A lone histidine, set in a loop just after a proline, marked one edge of the binding site on the small subunit of a bacterial carbon-monoxide dehydrogenase. From there the site ran across leucines and a glycine-rich loop to a short strand. The structures and outcomes described here came from a structural model and remain plausible but unverified predictions.

Target: MEISMIVNGEKRTVRAAPHQRLLDVLRQDLGLTGTKEGCGKGECGACTVIMNGKPVASCLVLAPQAEGAEIETVENLTADDGTLHPLQESFIEKGAVQCGFCIPGILMTAKNLLKTDDNPGREQIRRALAGNICRCTGYQKIIDAVEAAADKIKRGEADL

Starting minibinder: PSFAELGEKAYNKAIKNKPFIYYPEEDYSEEEYEFAYNLVRAIRNYFLGIEDEESYEFLLKLLQ

Modelled complex:
């Protein structure tokens, strides 16, 4: 069946099987492999993307359910000229990346948080990331990185 | 009821409701995540022709 979406600001139409997950469409049909599958059960958050302005578990969304949706994936963080998003910069600067498997989902959740709260406290950041399991870090560096990114945006050094 | 009958009904219901899982803190219980996972798994098994007892029992309880 044909599914039409706006993915990273581009209109995309794909022929998806009725049982395909949004995760599968993004990775296999659109080649957007930055979105990862961890548990496949919605529990770890590795598959988090932004759908219609909200972070969702793409491994639990059937492709027909995404018809007409606006999708943002981690690939959209980097500008066309290769400039990194402030979240990407801060994650590197704070050493918040280990294996990198959980990071794409965390970046999506964090971007959505900063869209709704331009100055989140550390507890608020921790709560927003509760659905994103990262076994490689203790979350401290991730929280530091989100704070630093929020500060960069607040100072006008970068855009969200 | 056959697995095929249950799977078709479950799929048609799922695509009408357009459910999704958000990752804000505390929005979804563990039971809600498990429900969403089992529903997706059972629908996929139906389309793939994979009939297992867990998927059948889940759909049977869901659709009565």
């Amino acid at each position: 069946m044909e599914i039409s979406m706006i993915v990273n600001g581009e209109k995309r139409t794909v022929r998806a099987a009725p049982h395909q997950r949004l995760l599968d469409v993004l990775r296999q049909d659109l080649g957007l492999t930055g979105t990862k599958e961890g548990c496949g059960k919605g529990e770890c958050g590795a598959c988090t993307v932004i759908m219609n302005g909200k972070p969702v578990a793409s491994c639990l969304v059937l492709a027909p359910q995404a018809e007409g949706a606006e999708i943002e994936t981690v690939e959209n963080l980097t500008a066309d000229d290769g400039t990194l998003h402030p979240l990407q910069e801060s994650f590197i600067e704070k050493g918040a990346v280990q294996c990198g498997f959980c990071i794409p989902g965390i970046l999506m959740t964090a971007k959505n948080l900063l869209k709704t709260d331009d100055n989140p406290g550390r507890e608020q950041i921790r709560r927003a990331l509760a659905g994103n399991i990262c076994r490689c870090t203790g979350y401290q560096k991730i929280i530091d990185a989100v704070e630093a990114a929020a500060d960069k945006i607040k100072r006008g050094e970068a855009d969200l | 009821p056959s697995f095929a009958e249950l799977g078709e009904k479950a799929y048609n219901k799922a695509i009408k409701n357009k459910p999704f899982i958000y990752y804000p803190e505390e929005d979804y219980s563990e039971e809600e995540y498990e429900f969403a996972y089992n529903l997706v798994r059972a629908i996929r098994n139906y389309f793939l022709g994979i009939e297992d007892e867990e998927s059948y029992e889940f759909l049977l309880k869901l659709l009565q």

The binder's first helix lay against target P18, P64 and Q65, its long loop followed target K54 to A57, and its second helix reached target H19, K41, L60 and L62. Each round altered the reference, the best design so far. Changed positions always belong to the binder.

The first round changed A to T at position 10 and A to Y at position 14, both in the first helix. A10 had no lasting contact, while the backbone of A14 hydrogen-bonded to target Q65. Predicted affinity rose, and this became the reference. T10 stayed clear and Y14 only grazed Q65, but the binder shifted: its F20 backbone now bonded to Q65 and its I21 met target M51. The gain probably came from this repositioning.

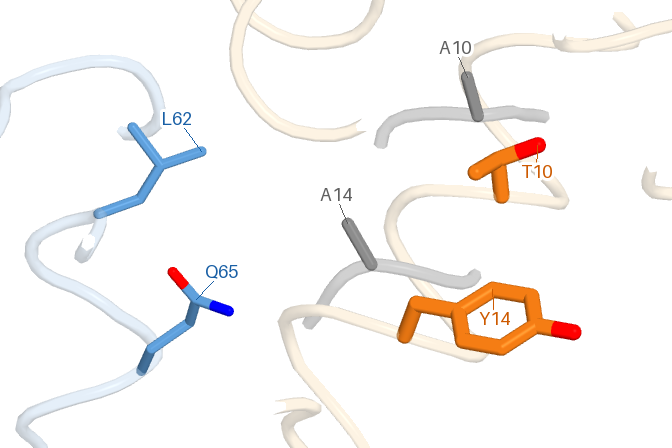
A to Y at position 14 and A to T at position 10 near target L62 and Q65, with old side chains gray, new ones orange and target residues blue. Each close-up shows one of several predicted models, with close polar atoms joined by dashes; the text counts only contacts that most of the models share.

Next came Y to M at position 14, F to Y at position 20 and R to E at position 44. Y14 and F20 had met target Q65; R44, in the second helix, had bonded to the target H19 backbone and rested on H19, R21 and L62. The variant was a far poorer predicted binder, with no reliable placement. Relieving the like-charge pairing with R21 may have mattered less than losing arginine's reach.

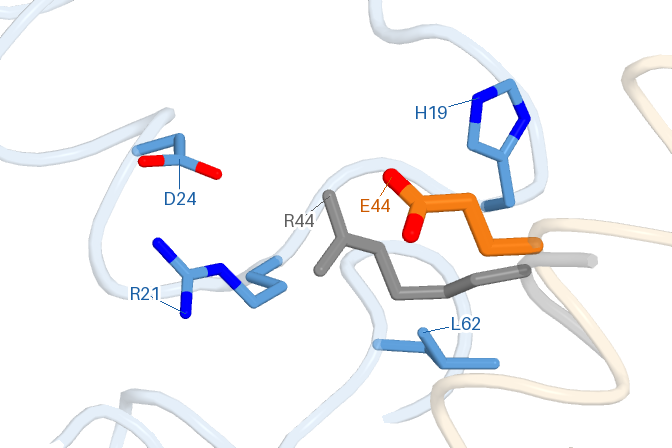
R to E at position 44, with target H19, R21, D24 and L62.

Round three changed I to A at position 15, which had touched target P64 and Q65, and Y to E at position 37, which had lain against target K41. Predicted affinity fell sharply, leaving the binding mode uncertain. Both changes removed nonpolar surface, which a possible attraction to K41 apparently could not replace.

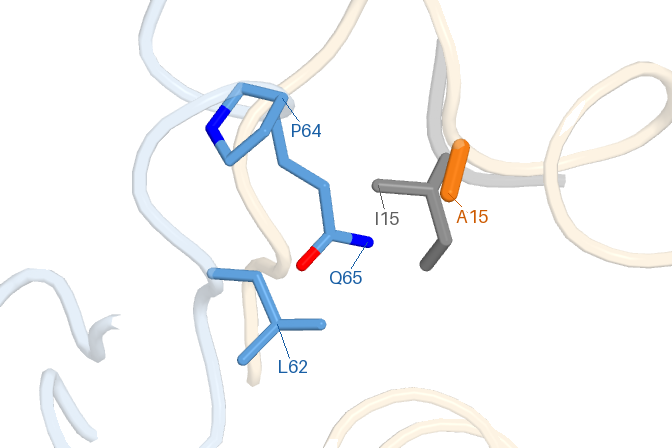
I to A at position 15, overlaid on the reference pose with target L62, P64 and Q65.

Round four combined F to M at position 20, Y to W at position 23 and L to A at position 48. The old residues had met target Q65, the K54 and V56 pair, and H19, respectively. The combination was expected to hurt badly, and no dependable complex emerged. Tryptophan may have crowded the strand, or alanine left H19 uncovered.

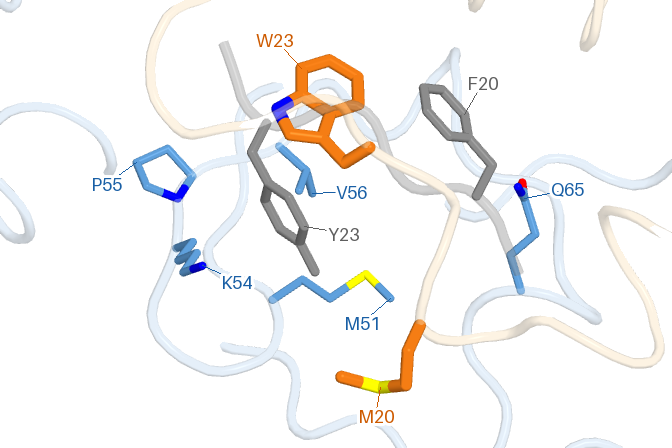
Y to W at position 23 and F to M at position 20, overlaid on the reference pose with target M51, K54, P55, V56 and Q65.

F to M at position 20 returned alongside F to M at position 47, where the ring had covered target P18 and H19. This design was predicted to bind much more weakly and had no settled pose. Flexible methionine perhaps replaced a flat ring poorly at one or both positions.

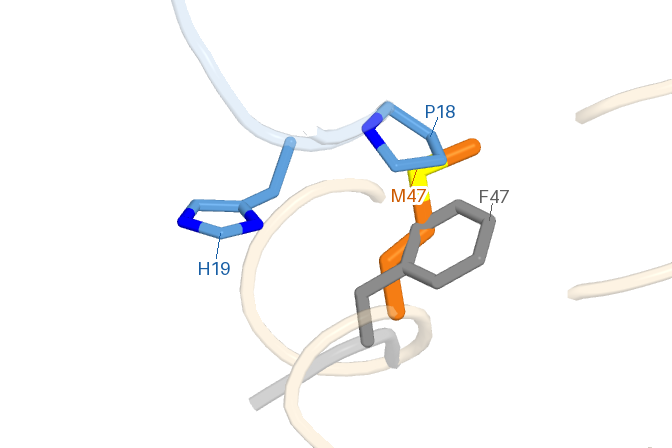
F to M at position 47, with target P18 and H19.

Round six changed F to L at position 20, whose backbone had bonded to target Q65, and I to L at position 21, which had touched target M51 and Q65. Predicted affinity was lower. L20 rested on target V61 and Q65 without the hydrogen bond, and L21 lost steady contact. Isoleucine's branching may have helped hold the loop extended.

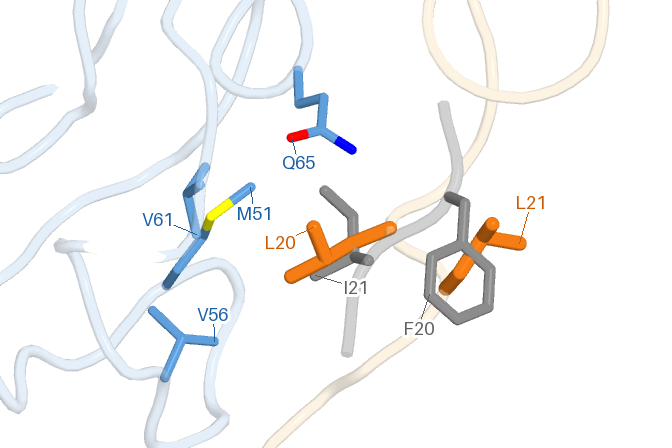
F to L at position 20 and I to L at position 21, with target M51, V56, V61 and Q65.

Round seven brought K to E at position 18, P to K at position 19 and Y to P at position 23. K18 had been free, P19 had touched target Q65, and Y23 had covered target K54 and V56. The result was a poorer predicted binder of uncertain placement. Proline, lacking both the aromatic ring and a backbone NH, was a plausible cause.

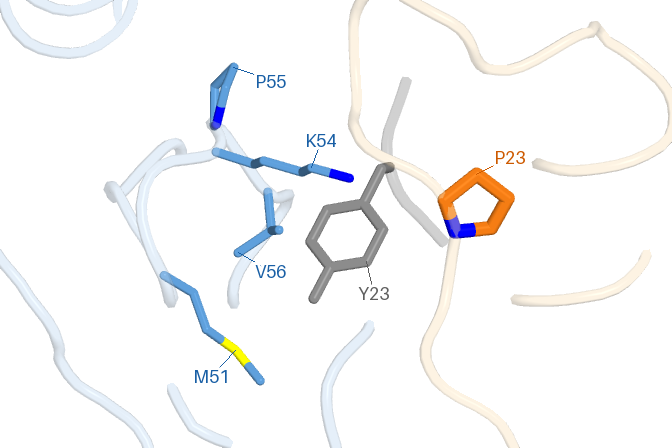
Y to P at position 23, with target M51, K54, P55 and V56.

I to V at position 21 was then paired with Y to F at position 33. I21 had touched target M51 and Q65; Y33 had bonded to the target K41 backbone and lain against K41, G42, E43 and L60. Predicted affinity fell, and no pose was trustworthy. Losing either a methyl group or a hydroxyl could have been responsible.

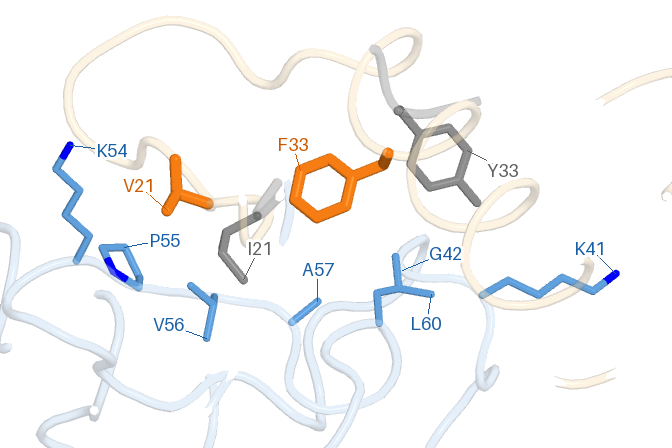
Y to F at position 33 and I to V at position 21, with target K41, G42, K54 to A57 and L60.

Round nine changed P to K at position 19, V to I at position 40 and L to A at position 63. P19 had touched target Q65, V40 had sat on target L60 and L62, and L63 had no steady contact. The variant was predicted to bind more tightly and became the reference. I40 kept both leucines, K19 and A63 stayed clear, and binder K18 now reached target Q65 and bonded to the E67 backbone. Removing proline may have let the end of the first helix adjust.

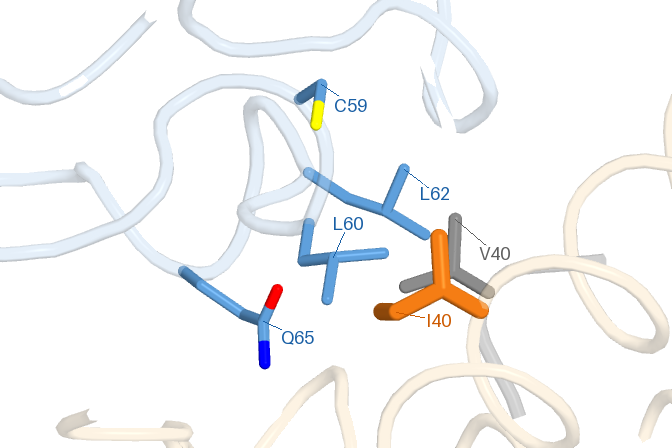
V to I at position 40, with target C59, L60, L62 and Q65.

Round ten tried I to W at position 15, then resting on target L62 and Q65, and R to Q at position 44, the partner of target H19, R21 and L62. Predicted affinity was far lower, with no credible pose. Tryptophan may have been too bulky, or glutamine too short.

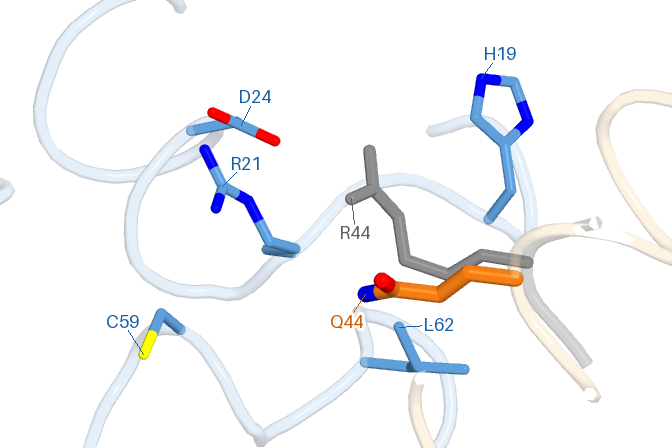
R to Q at position 44, overlaid on the reference pose with target H19, R21, D24, C59 and L62.

There followed F to Y at position 20, E to G at position 25 and R to L at position 44. F20 had bonded to target Q65, E25 had grazed target K54, and R44 had bonded to target H19. These changes were expected to hurt greatly, and placement was unresolved. Leucine's side chain cannot hydrogen-bond, and glycine may have slackened the loop.

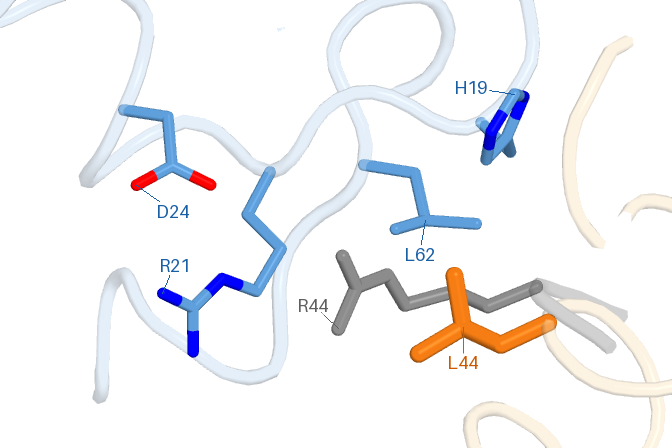
R to L at position 44, with target H19, R21, D24 and L62.

Round twelve changed Y to K at position 22, which had lain on target L60, and E to D at position 25, at the fringe of target K54. It gave a much poorer predicted binder without a reliable pose. Charged lysine was probably ill suited to covering a leucine.

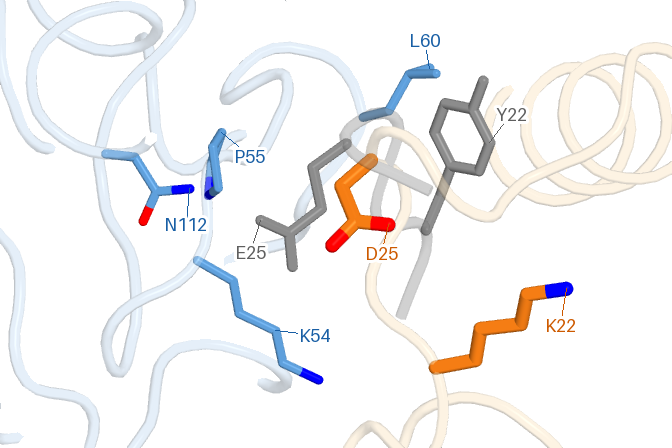
E to D at position 25 and Y to K at position 22, overlaid on the reference pose with target K54, P55, L60 and N112.

Round thirteen made Y to F at position 33 and F to Y at position 47. Y33 had bonded to the target K41 backbone, and F47 had covered target P18 and H19. Predicted affinity dropped steeply. F33 still lay on the K41 to E43 loop, without the bond, and Y47 kept both partners. The missing hydroxyl or the added one may have mattered, but the contacts hardly explained so large a loss.

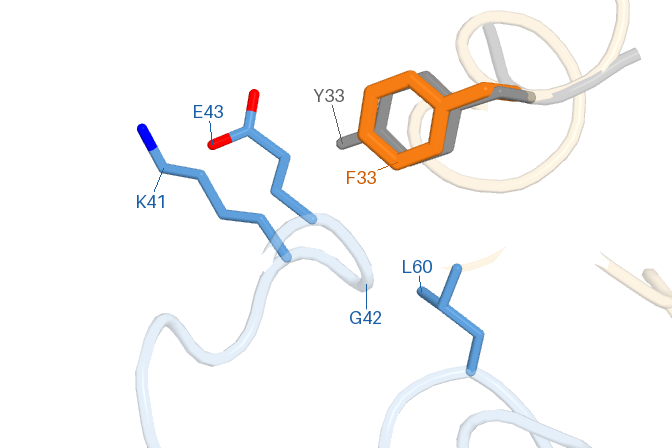
Y to F at position 33, with target K41, G42, E43 and L60.

Next were I to Q at position 15, which had touched target L62 and Q65, and E to V at position 25, which had skimmed target K54. Binding was predicted to be much weaker, with no clear pose. Polar glutamine may have suited L62 poorly, while valine removed a negative charge near the lysine.

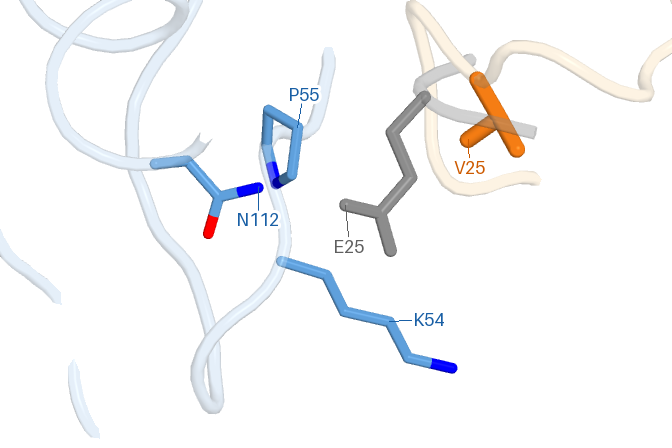
E to V at position 25, with target K54, P55 and N112.

Round fifteen joined K to G at position 18 with Y to F at position 33. The old residues had bonded to the backbones of target E67 and K41, respectively. Predicted affinity was much lower and the pose indeterminate. Besides the loss of both bonding groups, glycine may have frayed the helix.

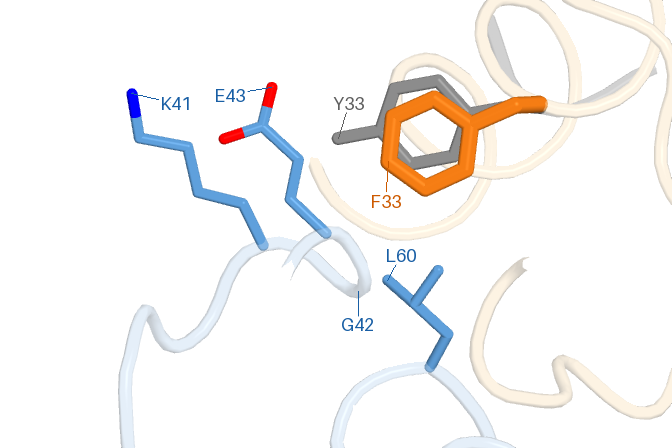
Y to F at position 33, overlaid on the reference pose with target K41, G42, E43 and L60.

Round sixteen changed P to L at position 24, which had touched target V56, and I to V at position 40, on target L60 and L62. Predicted affinity was essentially unchanged, so the reference stood. L24 spread over target T48 and P55 to A57 and made a backbone bond with P55, while V40 kept both leucines. Either the effects cancelled or both positions were tolerant.

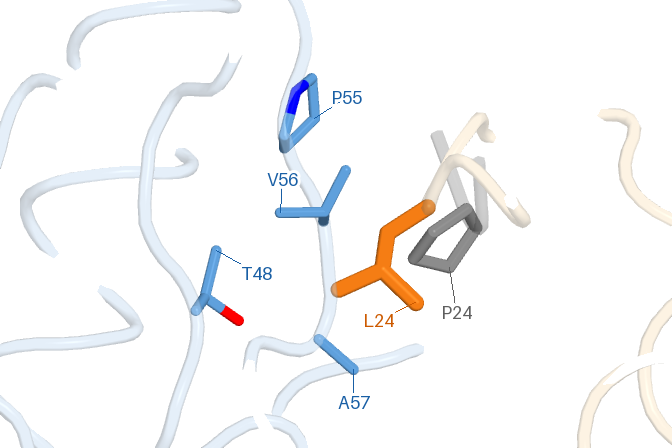
P to L at position 24, with target T48, P55, V56 and A57.

Y to H at position 22 came with L to I at position 48; the old residues had rested on target L60 and H19, respectively. This was a far poorer predicted binder. I48 kept H19, but H22 only brushed target V56 and L60, and binder Y33 lost its bond to target K41. The smaller, more polar ring likely covered L60 too thinly.

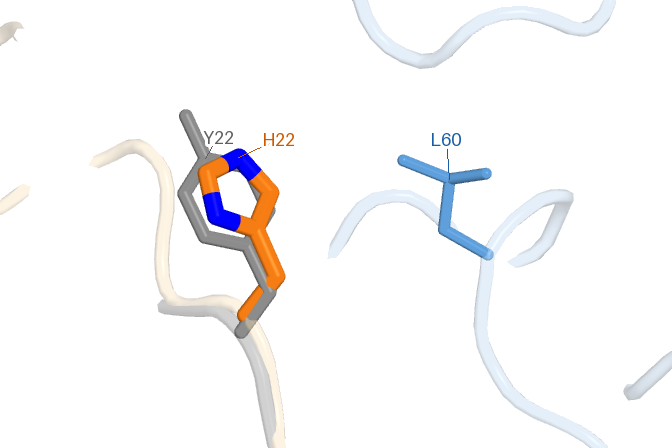
Y to H at position 22, with target L60.

Round eighteen changed K to Y at position 9 in the first helix and E to G at position 32 in the second, neither in steady contact with the target. Predicted affinity rose greatly, making this the reference. The new residues also stayed clear, but binder Y22 gained a bond to the target G42 backbone and contact with A57. Binder I21 regained target Q65, while K18 released Q65 and E67. The effect was presumably indirect, perhaps through a reseating of the loop.

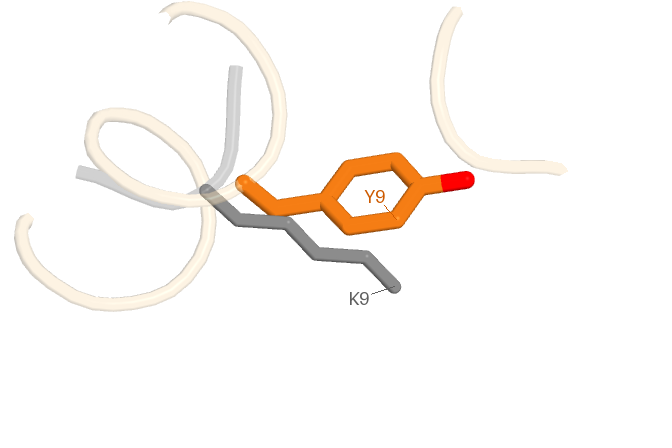
K to Y at position 9, with no target residue near enough to draw.

That design, carrying the changes from rounds one, nine and eighteen, was the best overall and a far better predicted binder than the start, with a confidently modelled interface.

Final minibinder: PSFAELGEYTYNKYIKNKKFIYYPEEDYSEEGYEFAYNLIRAIRNYFLGIEDEESYEFLLKLAQ

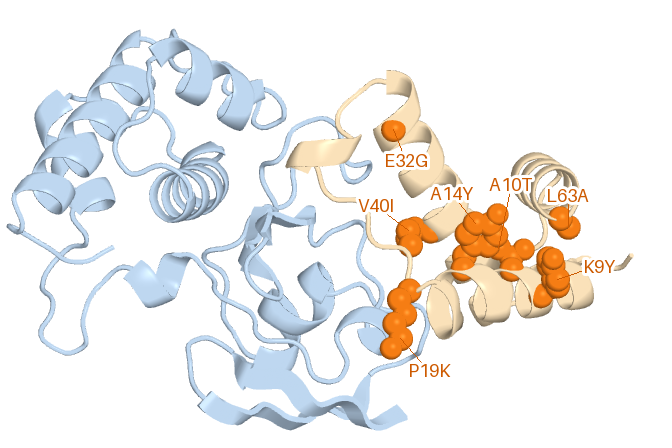
The final complex, target pale blue and binder pale orange, with side chains that differ from the start as orange spheres.

The predictions favored a binder loop fitted closely along the target: F20 with its backbone bonded to target Q65, branched I21 on target M51, aromatic Y22 over target L60, and Y23 on target K54 and V56. Polar contacts extended it, with binder E25 bonding to target N112, E26 pairing with target K54, and Y28 bonding to the target E43 backbone.

On the helices they favored a medium-sized aliphatic residue at position 15, tyrosines at 33 and 37 against the target's K41 to E43 loop, and isoleucine or valine at 40 over target L60 and L62. Around target P18 and H19 they favored F47, L48 and the long, hydrogen-bonding R44, despite the nearby target R21.

Changes to avoid appeared to include shortening R44, putting lysine or histidine at position 22, and replacing F20 or Y33, although Y33 ended without its K41 hydrogen bond. Since changes always came in groups, these preferences remain inferences. Positions outside the interface also deserved attention, as the largest predicted gain came from residues with no steady target contact.